# Binder Design Workshop: The Cysteine Corner of OsmC

Cys50 sits on a helix of the target, the stress-induced protein OsmC from Bacillota, close to Ile53, Thr54 and Met57. Pro111 lies nearby, and a rim of basic residues, Lys62, Arg102, Lys109 and Arg114, surrounds this greasy patch. His61 stands between the two zones. OsmC proteins are best known for breaking down organic peroxides.

The binder is a 63-residue miniprotein. In the starting design, its Trp57 covers the cysteine corner while helix 2 and the rest of helix 3 reach toward the rim. Every structure and every change in binding described here is computed, not measured in a lab.

Target sequence: MIISESEKENYYTKIFSSNAVIFSDVTKEKGGNGESFGPHDLLCASLASCLNITIRMILEHKNIKYDNVIVKVDLDKSDDTKVKFLYNVDILGDISYEIKHRVIDIAKKCPVRRTLSKEIEFEIKENL

Starting design: NEMSPEELARFREARRKLKSGEADEEALDAMLDFRFDHFSEDEEYEDAGELFVDEIWRRKGLQ

The predicted pose of the binder on its target:
């Protein structure tokens, strides 16, 4: 379970679980400090993390040596009727383009991407 | 493209084990090898990637 709690100043926000803490904020233009992840940055971070972990799990299971995995994620909201996650994957190492392409294609099955691809509902619960 | 009878039997056994929660390393290897080597648009085999990814995430205790 993730909990967010207001901090003393502006829109600085503590976000935590039983074993992790991060912070979020808003841009100075919107009345924040502009020093931490914005809320939409956290959506992109979730997908970037999931893809990166899944790619490394696939590579390691196939015993493919790699030097790094870099996933870039951005959010395109220019259309009022839909949201588009834009992402790029860079697998660094002595690995053929064909192998990289197969790994990236399998990684589309990562849990967060599959969650984001479902119909999304919101329910207010009295207790969590 | 087309799997040998041995490859198909290996895939079907691995798929059965993953779906029943009885997956071992052989089942994981078979599922990934199939998805990696037999890239097909056939919907019958499309769940190989999902079954593999779901199991490796479960084993790592990751959400």
């Amino acid at each position: 379970m993730i909990i967010s709690e207001s901090e003393k100043e502006n829109y600085y926000t503590k976000i935590f679980s039983s074993n992790a803490v991060i912070f979020s904020d808003v841009t100075k233009e919107k009345g924040g400090n502009g020093e931490s992840f914005g809320p939409h940055d956290l959506l992109c971070a979730s997908l970037a993390s999931c893809l990166n972990i899944t790619i490394r799990m696939i590579l390691e299971h196939k015993n493919i040596k790699y030097d790094n995995v870099i996933v870039k994620v951005d959010l395109d909201k220019s259309d009022d009727t839909k949201v588009k996650f834009l992402y790029n994957v860079d697998i660094l190492g002595d690995i053929s383009y064909e192998i990289k392409h197969r790994v990236i294609d399998i990684a589309k099955k990562c849990p967060v991407r599959r969650t984001l691809s479902k119909e999304i509902e919101f329910e207010i619960k009295e207790n969590l | 493209n087309e799997m040998s009878p041995e490859e198909l039997a290996r895939f079907r056994e691995a798929r059965r084990k993953l779906k029943s929660g009885e997956a071992d390393e052989e089942a994981l290897d078979a599922m990934l090898d199939f998805r990696f080597d037999h890239f097909s648009e056939d919907e019958e085999y499309e769940d190989a990637g999902e079954l593999f990814v779901d199991e490796i995430w479960r084993r790592k205790g990751l959400q």

## Trial 1: Positions 28, 52 and 53

Problem: The starting design is the first incumbent. Three replacements go in together: serine in place of Leu28 on helix 2, and histidine in place of Phe52 and asparagine in place of Val53 on helix 3. Leu28 and Phe52 rest against the target's His61, Val53 against its Thr54 and Lys109. Classify the effect on predicted interface affinity: enhancing, neutral, or detrimental?

Solution: Detrimental, by a large predicted margin. The model no longer places the complex with confidence, so there are no new contacts to read. Swapping three greasy side chains for polar ones is a likely cause. The incumbent stays.

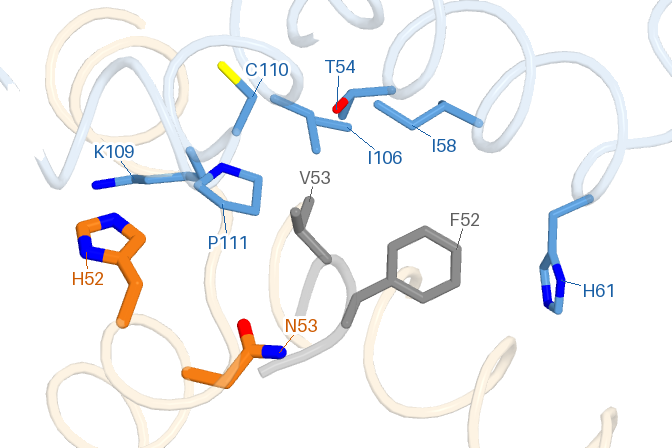
Histidine in place of Phe52 and asparagine in place of Val53, in orange over the old gray side chains and laid onto the earlier pose, near the target's His61, Thr54 and Lys109 in blue. Here and below, any dashes link polar atoms that lie close in one sampled model; the text goes by what most predictions agree on, which may be fewer bonds.

## Trial 2: Positions 36, 39 and 46

Problem: The replacements are leucine in place of Phe36 (helix 2), glutamate in place of Phe39 (loop) and glutamine in place of Glu46 (helix 3). Phe36 covers the target's Lys62, Arg102, Val103 and Ile106, Phe39 lies on Asp105, and Glu46 only grazes Lys109. Does this variant outperform the incumbent at predicted binding?

Solution: No, they are predicted to perform alike. Leu36 keeps Lys62 and its backbone hydrogen bond to Arg102 but loses the other packing. Glu39 forms a salt bridge with Arg102, and Gln46 hydrogen-bonds to Lys109. The new polar contacts may offset the lost packing. The incumbent stays.

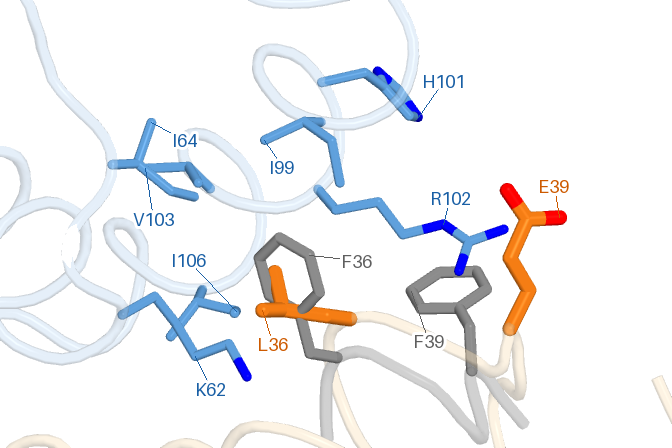
Leucine in place of Phe36 and glutamate in place of Phe39, near the target's Lys62, Arg102 and Ile106.

## Trial 3: Positions 37, 50 and 57

Problem: Tyrosine in place of Asp37 (helix 2) joins tryptophan in place of Glu50 and methionine in place of Trp57 (helix 3). Asp37 brushes the target's Arg102. Glu50 forms a salt bridge with Arg114 and lies along Lys109. Trp57 covers Cys50, Ile53, Met57 and Pro111, with a hydrogen bond to Thr54. Would this set be a step backward for this binder?

Solution: Yes, predicted binding worsens greatly, and no reliable pose emerges. Methionine lacks the broad aromatic surface of tryptophan, and Trp50 cannot replace a negative charge; either may contribute. The incumbent stays.

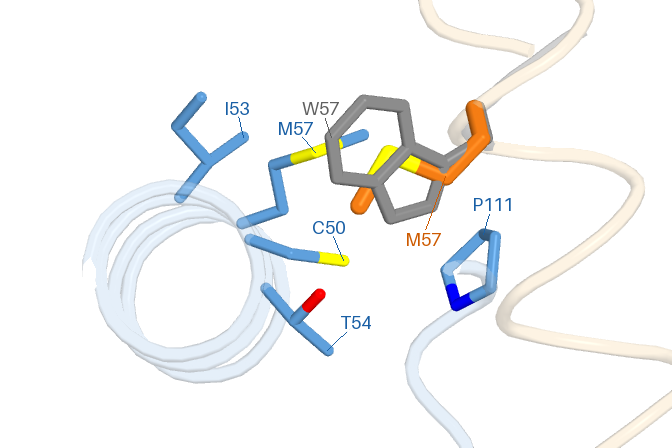
Methionine in place of Trp57, near the target's Cys50, Thr54, Met57 and Pro111.

## Trial 4: Positions 28, 32, 37 and 52

Problem: Helix 2 takes tyrosine in place of Leu28, proline in place of Leu32 and glutamate in place of Asp37; helix 3 takes isoleucine in place of Phe52. Leu28, Leu32 and Phe52 all lean on the target's His61, Leu32 also on Lys62, and Asp37 skims Arg102. Classify the effect on predicted affinity: enhancing, neutral, or detrimental?

Solution: Detrimental, and strongly so by prediction. The modelled complex cannot be trusted to show contacts. Proline is a poor fit within a helix, so it is a reasonable suspect, though not isolated. The incumbent stays.

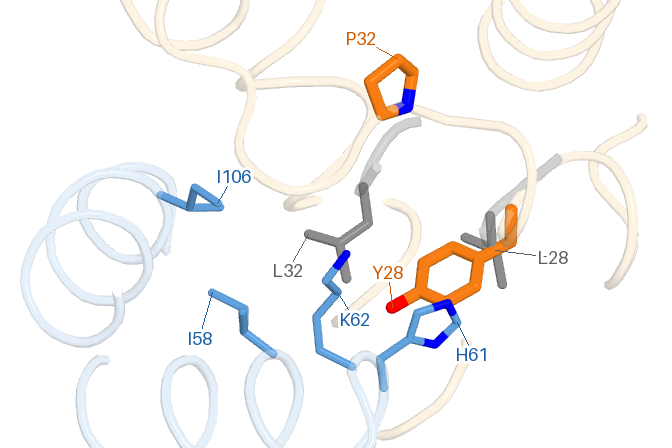
Proline in place of Leu32 and tyrosine in place of Leu28, laid onto the earlier pose, near the target's His61 and Lys62.

## Trial 5: Positions 36, 50 and 57

Problem: The replacements are lysine in place of Phe36, aspartate in place of Glu50 and asparagine in place of Trp57. Phe36 still covers the target's Lys62, Arg102, Val103 and Ile106, Glu50 still pairs with Arg114, and Trp57 still fills the cysteine corner. Does this variant outperform the incumbent at predicted binding?

Solution: No, it is predicted to underperform by a wide margin, again without a dependable pose. Lys36 would bring positive charge toward Lys62 and Arg102, and Asn57 is small and polar where a large aromatic sat. The incumbent stays.

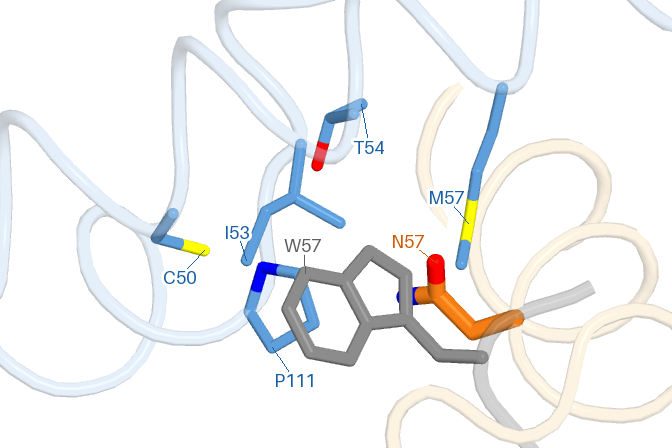
Asparagine in place of Trp57, near the target's Cys50, Ile53, Met57 and Pro111.

## Trial 6: Positions 35, 38, 49 and 57

Problem: Four replacements arrive: methionine in place of Arg35 (helix 2), phenylalanine in place of His38 (loop), glutamine in place of Gly49 and tyrosine in place of Trp57 (helix 3). Arg35 pairs with the target's Asp105 and lies on Ile106. His38 has no lasting contact, Gly49 just meets Lys109, and Trp57 is as before. Would this set be a step backward?

Solution: No, a step forward by prediction. Met35 keeps Ile106 without the salt bridge, and Phe38 still touches nothing steadily. Gln49 now lies along Lys109. Tyr57 holds Ile53, Thr54, Met57 and Pro111, and hydrogen-bonds to Thr54 and the backbone of Cys50. Phe36 also reaches Ile58. Gln49's greater size probably helps it reach Lys109, but the credit is shared. This variant becomes the incumbent.

## Trial 7: Positions 24, 39 and 57

Problem: Proline in place of Asp24 and glutamate in place of Phe39 sit in loops; phenylalanine in place of Tyr57 is on helix 3. Asp24 has no steady contact, Phe39 now lies on the target's Arg102, and Tyr57 has the contacts just described. Classify the effect on predicted affinity: enhancing, neutral, or detrimental?

Solution: Neutral, by prediction. Phe57 loses both hydrogen bonds but covers Cys50, Ile53, Thr54, Met57 and Pro111. Glu39 gains a salt bridge with Arg102, though it sits near the like-charged Asp105. Pro24 touches nothing steadily. The retained aromatic ring may explain why so little changes. The incumbent stays.

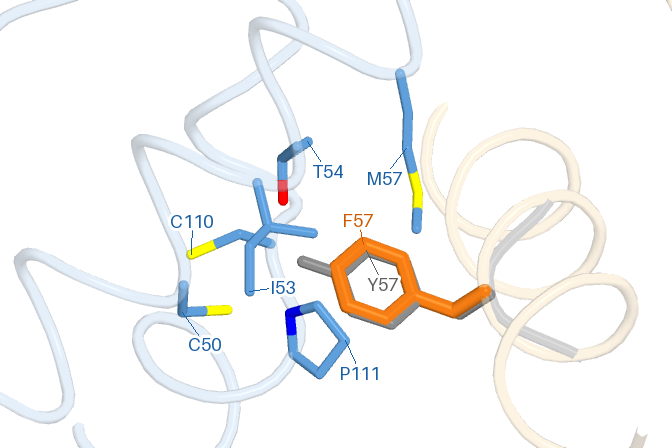
Phenylalanine in place of Tyr57, near the target's Cys50, Thr54, Met57 and Pro111.

## Trial 8: Positions 36, 46 and 49

Problem: The replacements are tyrosine in place of Phe36, phenylalanine in place of Glu46 and glutamate in place of Gln49. Phe36 now spans the target's Ile58, Lys62, Ile64, Arg102, Val103 and Ile106. Glu46 forms a salt bridge with Lys109, and Gln49 lies along the same lysine. Does this variant outperform the incumbent at predicted binding?

Solution: No, it is predicted to fall far behind, with no pose firm enough to interpret. Tyr36 would put a polar hydroxyl among greasy neighbors, and Phe46 gives up a charge pair. The incumbent stays.

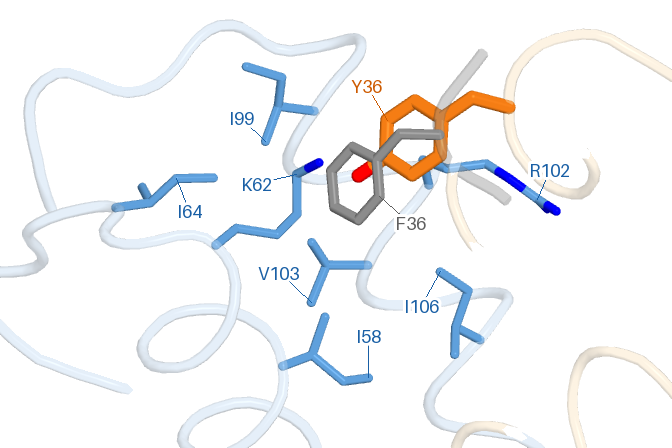
Tyrosine in place of Phe36, near the target's Ile58, Ile64, Val103 and Ile106.

## Trial 9: Positions 32, 57 and 60

Problem: Asparagine in place of Leu32 is joined by isoleucine in place of Tyr57 and tryptophan in place of Lys60. Leu32 rests on the target's His61 and Lys62, Tyr57 fills the cysteine corner, and Lys60 lies on Met57. Would this set be a step backward?

Solution: Yes, predicted binding worsens greatly, and the complex is not confidently placed. Ile57 has neither the ring nor the hydrogen-bonding group of tyrosine, a likely part of the loss. The incumbent stays.

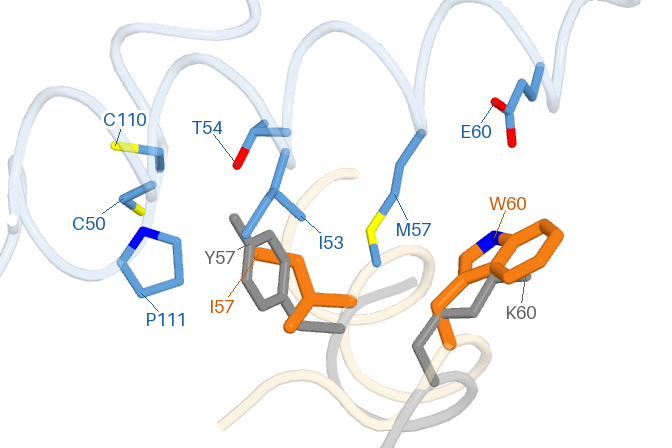
Isoleucine in place of Tyr57 and tryptophan in place of Lys60, near the target's Cys50, Thr54, Met57 and Pro111.

## Trial 10: Positions 28, 36 and 43

Problem: The replacements are alanine in place of Leu28, leucine in place of Phe36 and proline in place of Glu43 on helix 3. Leu28 leans on the target's His61, Phe36 spans its broad greasy patch, and Glu43 has no steady contact. Classify the effect on predicted affinity: enhancing, neutral, or detrimental?

Solution: Neutral, by prediction. Ala28 scarcely meets His61, Leu36 keeps only Lys62, and Pro43 touches nothing steadily. Leu32 gains Ile58, which may make up for some of the lost greasy contact. The incumbent stays.

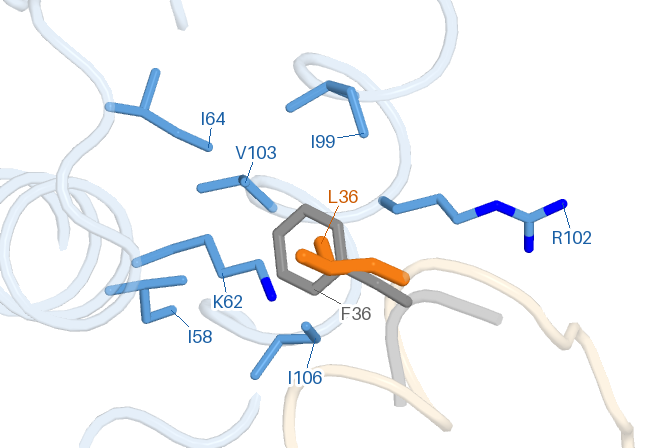
Leucine in place of Phe36, near the target's Ile58, Lys62, Val103 and Ile106.

## Trial 11: Positions 32, 39 and 56

Problem: Valine in place of Leu32, lysine in place of Phe39 and serine in place of Ile56 come together. Leu32 rests on the target's His61 and Lys62, Phe39 on Arg102, and Ile56 on Met57. Does this variant outperform the incumbent at predicted binding?

Solution: No, it is predicted to underperform badly. Yet all three new side chains keep the same target neighbors as the old ones. The contacts do not explain the result. The incumbent stays.

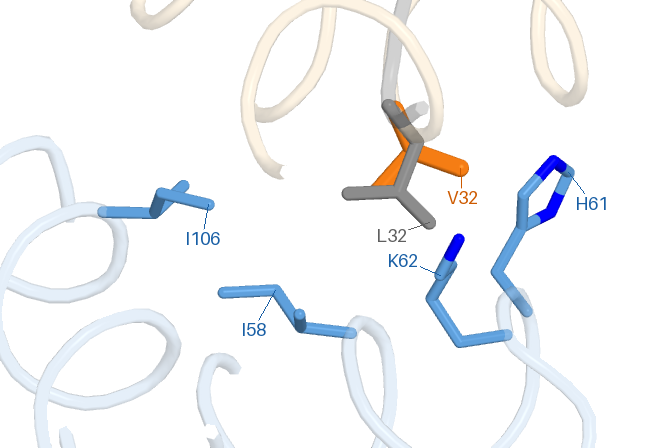
Valine in place of Leu32, near the target's Ile58, His61 and Lys62.

## Trial 12: Positions 39, 50 and 53

Problem: The replacements are leucine in place of Phe39, lysine in place of Glu50 and isoleucine in place of Val53. Phe39 lies on the target's Arg102, Glu50 forms salt bridges with Lys109 and Arg114, and Val53 packs against Thr54 and Lys109. Would this set be a step backward?

Solution: No, more like standing still, by prediction. Leu39 stays on Arg102. Lys50 still lies along both basic residues but loses the salt bridges. Ile53 adds Ile58, and its larger greasy surface may offset that loss. The incumbent stays.

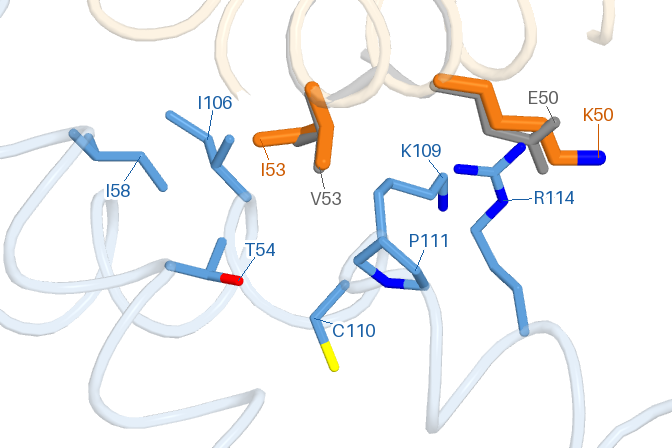
Isoleucine in place of Val53 and lysine in place of Glu50, near the target's Thr54, Ile58, Lys109 and Arg114.

## Trial 13: Positions 28, 32, 52 and 62

Problem: Valine in place of Leu28, glycine in place of Leu32, isoleucine in place of Phe52 and isoleucine in place of Leu62 in the tail are tried. The first three old residues meet the target's His61, Leu32 also Lys62; Leu62 only skims Ile53 and Met57. Classify the effect on predicted affinity: enhancing, neutral, or detrimental?

Solution: Detrimental, plainly so by prediction. Val28 and Gly32 make only marginal contact, and Ile52 has none that lasts. Asp29 loses its hydrogen bond to His61, and Val53 loses Thr54. Ile62 settles on Met57, Ile56 reaches His61, and Lys60 pairs with the target's Glu60. Smaller side chains around His61 probably cost more than these gains return. The incumbent stays.

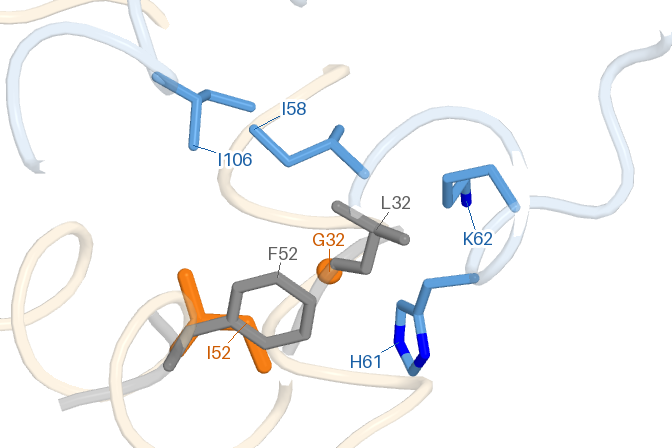
Glycine in place of Leu32 and isoleucine in place of Phe52, near the target's His61 and Lys62.

## Trial 14: Positions 29, 39 and 46

Problem: The replacements are alanine in place of Asp29 (helix 2), glutamate in place of Phe39 and glutamine in place of Glu46. Asp29 hydrogen-bonds to the target's His61, Phe39 lies on Arg102, and Glu46 forms a salt bridge with Lys109. Does this variant outperform the incumbent at predicted binding?

Solution: Yes, it is predicted to outperform. Ala29 hardly meets His61, and Gln46 keeps Lys109 through a hydrogen bond. Glu39 pairs with Arg102 despite nearby Asp105, and Tyr45 gains a hydrogen bond to Arg102. Opposite charges at Glu39 and Arg102 may help, but that replacement came out level in earlier company, so it earns no sole credit. This variant becomes the incumbent.

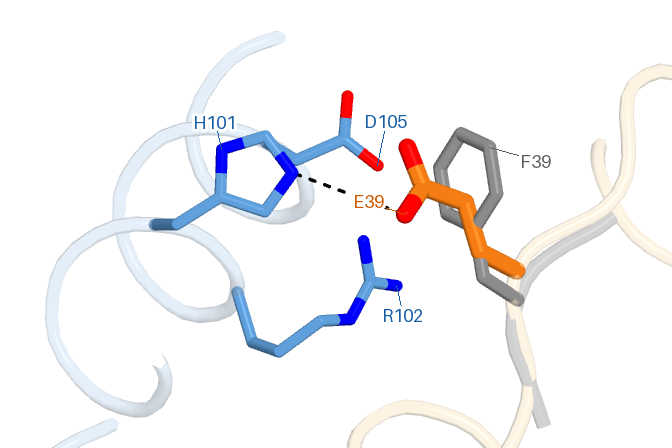
Glutamate in place of Phe39, near the target's His101, Arg102 and Asp105.

## Trial 15: Positions 33, 36, 46 and 57

Problem: Tyrosine in place of Asp33, valine in place of Phe36, lysine in place of Gln46 and valine in place of Tyr57 are combined. Asp33 forms a salt bridge with the target's Lys62, Phe36 spans the greasy patch, Gln46 hydrogen-bonds to Lys109, and Tyr57 fills the cysteine corner. Would this set be a step backward?

Solution: Yes, predicted binding worsens greatly, and no trustworthy pose remains. Two aromatics shrink to valine while Lys46 would face a like charge, so several losses may add up. The incumbent stays.

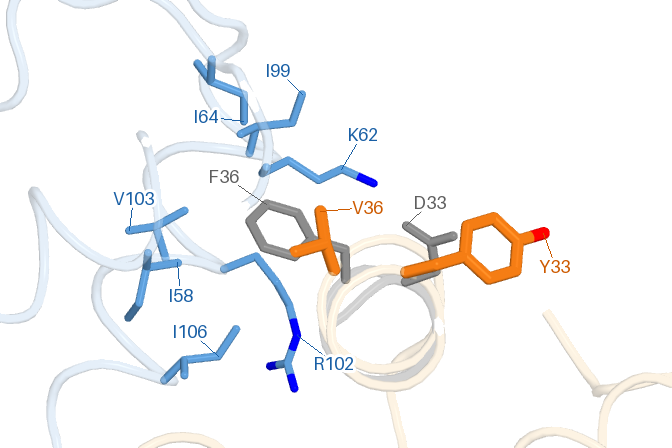
Valine in place of Phe36 and tyrosine in place of Asp33, near the target's Ile58, Lys62, Arg102 and Ile106.

## Trial 16: Positions 36, 56 and 57

Problem: The replacements are leucine in place of Phe36, leucine in place of Ile56 and tryptophan in place of Tyr57. Phe36 and Tyr57 keep the contacts already described, and Ile56 rests on the target's Met57. Classify the effect on predicted affinity: enhancing, neutral, or detrimental?

Solution: Enhancing, by prediction. Leu36 retains only Lys62. Leu56 now covers Met57, Ile58 and His61. Trp57 packs on Cys50, Ile53, Met57 and Pro111 and keeps the Thr54 hydrogen bond, though not the one to Cys50. The wider greasy contact of Leu56 may help, but the trial does not isolate it. This variant becomes the incumbent.

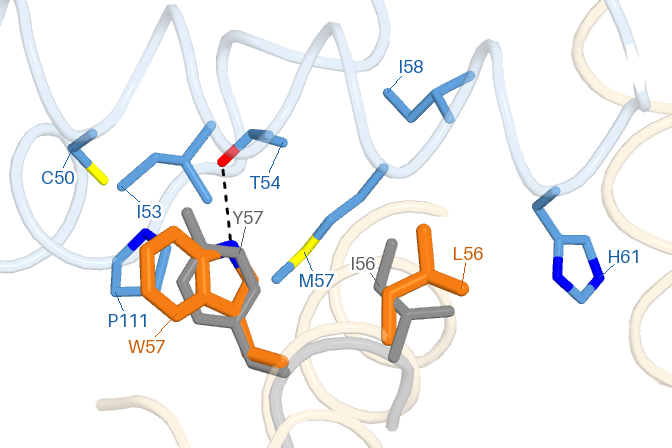
Tryptophan in place of Tyr57 and leucine in place of Ile56, near the target's Cys50, Met57, Ile58 and His61.

## Trial 17: Positions 29, 52 and 62

Problem: Lysine in place of Ala29, tryptophan in place of Phe52 and asparagine in place of Leu62 are tried. Ala29 scarcely meets the target's His61, Phe52 rests on it, and Leu62 skims Ile53 and Met57. Does this variant outperform the incumbent at predicted binding?

Solution: No, they are predicted to perform alike. Lys29 changes little, and Asn62 loses its slight contact. Trp52 covers Ile58 and His61, and Glu25 gains a hydrogen bond to His61, but Leu56 loses Met57, Ile58 and His61. The larger Trp52 may simply take over contact that Leu56 gives up. The incumbent stays.

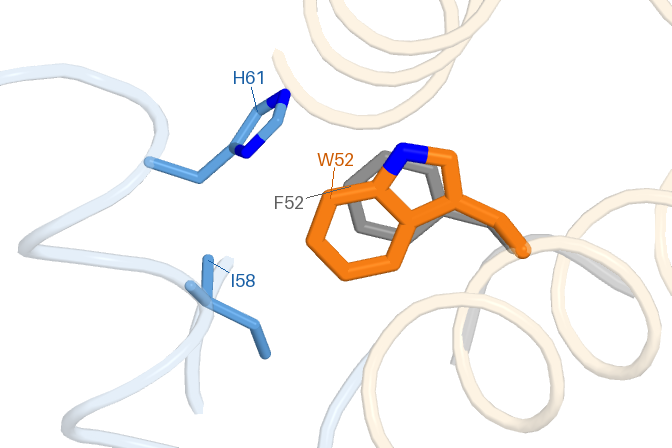
Tryptophan in place of Phe52, near the target's Ile58 and His61.

## Trial 18: Positions 28, 36 and 52

Problem: The replacements are phenylalanine in place of Leu28, isoleucine in place of Leu36 and methionine in place of Phe52. Leu28 and Phe52 rest on the target's His61, and Leu36 on Lys62. Would this set be a step backward?

Solution: Yes, predicted binding plainly worsens. Phe28 stays on His61, and Ile36 adds Ile106 to Lys62. Met52, however, leaves His61 and only brushes Ile106, while Val53 loses Thr54 and Leu56 loses His61. Losing the aromatic ring at position 52 is a plausible contributor. The incumbent stays.

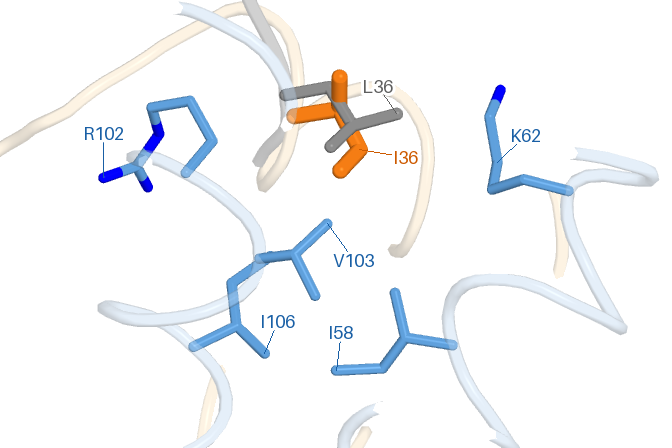
Isoleucine in place of Leu36, near the target's Lys62, Arg102 and Ile106.

## Trial 19: Positions 46, 49, 50 and 53

Problem: Helix 3 takes asparagine in place of Gln46, leucine in place of Gln49, lysine in place of Glu50 and tryptophan in place of Val53. Gln46 hydrogen-bonds to the target's Lys109, Gln49 lies along it, Glu50 pairs with Lys109 and Arg114, and Val53 packs on Thr54 and Lys109. Classify the effect on predicted affinity: enhancing, neutral, or detrimental?

Solution: Detrimental, by a large predicted margin. Trp53 spreads over Thr54, Ile58, Ile106, Lys109 and Pro111, and Leu32 and Leu36 gain Ile58 and Ile106. But Asn46 barely reaches Lys109, Lys50 loses both salt bridges, and Leu28 and Phe52 lose His61, as Glu39 does His101. The bulk of Trp53 may push neighbors out of place. The incumbent stays.

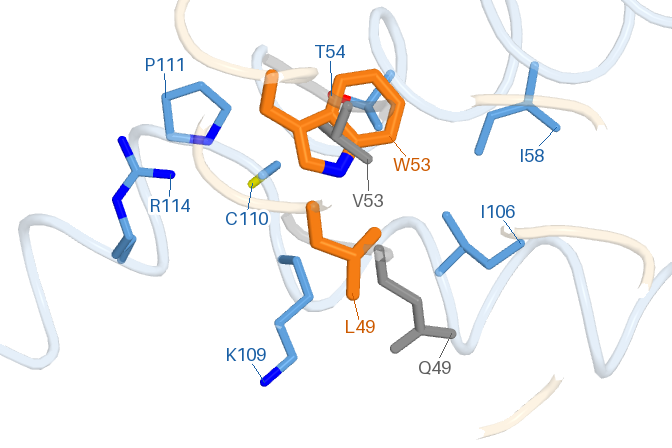
Tryptophan in place of Val53 and leucine in place of Gln49, near the target's Thr54, Ile58, Lys109 and Arg114.

## The Final Design

The variant from Trial 16 is the overall best, with a large predicted improvement over the starting design.

Final design: NEMSPEELARFREARRKLKSGEADEEALAAMLDFMLDFESEDEEYQDAQELFVDELWRRKGLQ

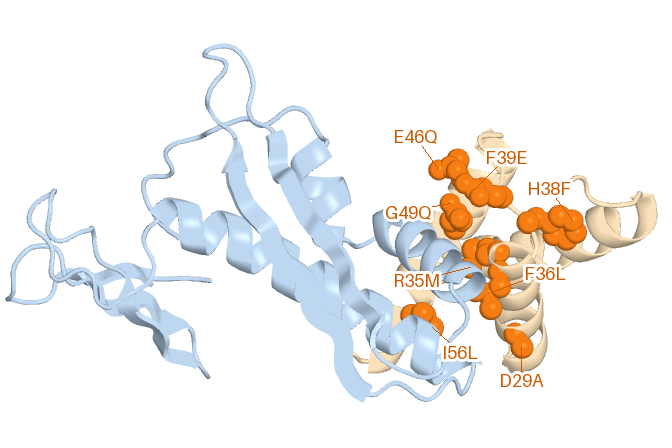
The whole final complex, with the target pale blue, the binder pale orange, and the side chains that differ from the start as orange spheres.

## What This Target Wants from a Binder

The predictions favor a large aromatic at position 57, against the target's Cys50, Ile53, Met57 and Pro111. Tryptophan, tyrosine and phenylalanine all hold there; methionine, asparagine, isoleucine and valine appear only in sets that fail.

Around the target's His61, they favor leucine at 28 and 32, an aromatic at 52 and leucine at 56. Alanine at 28 is tolerated once, but every replacement of Leu32 sits in a losing set. Position 36 accepts phenylalanine or leucine, and position 53 valine or isoleucine.

At the basic rim, acidic or neutral polar side chains suit best: Asp33 toward Lys62, Glu39 toward Arg102, Gln46 and Gln49 toward Lys109, and Glu50 toward Lys109 and Arg114. Glu50 is a preference rather than a rule, since lysine there comes out level once and loses once.

What to avoid, as far as mixed trials can show, is polar or shrunken side chains in the greasy center, proline at position 32, and added positive charge facing the rim. More contact is no guarantee either: tryptophan at 53 touches more of the target, yet its set is predicted to bind far worse.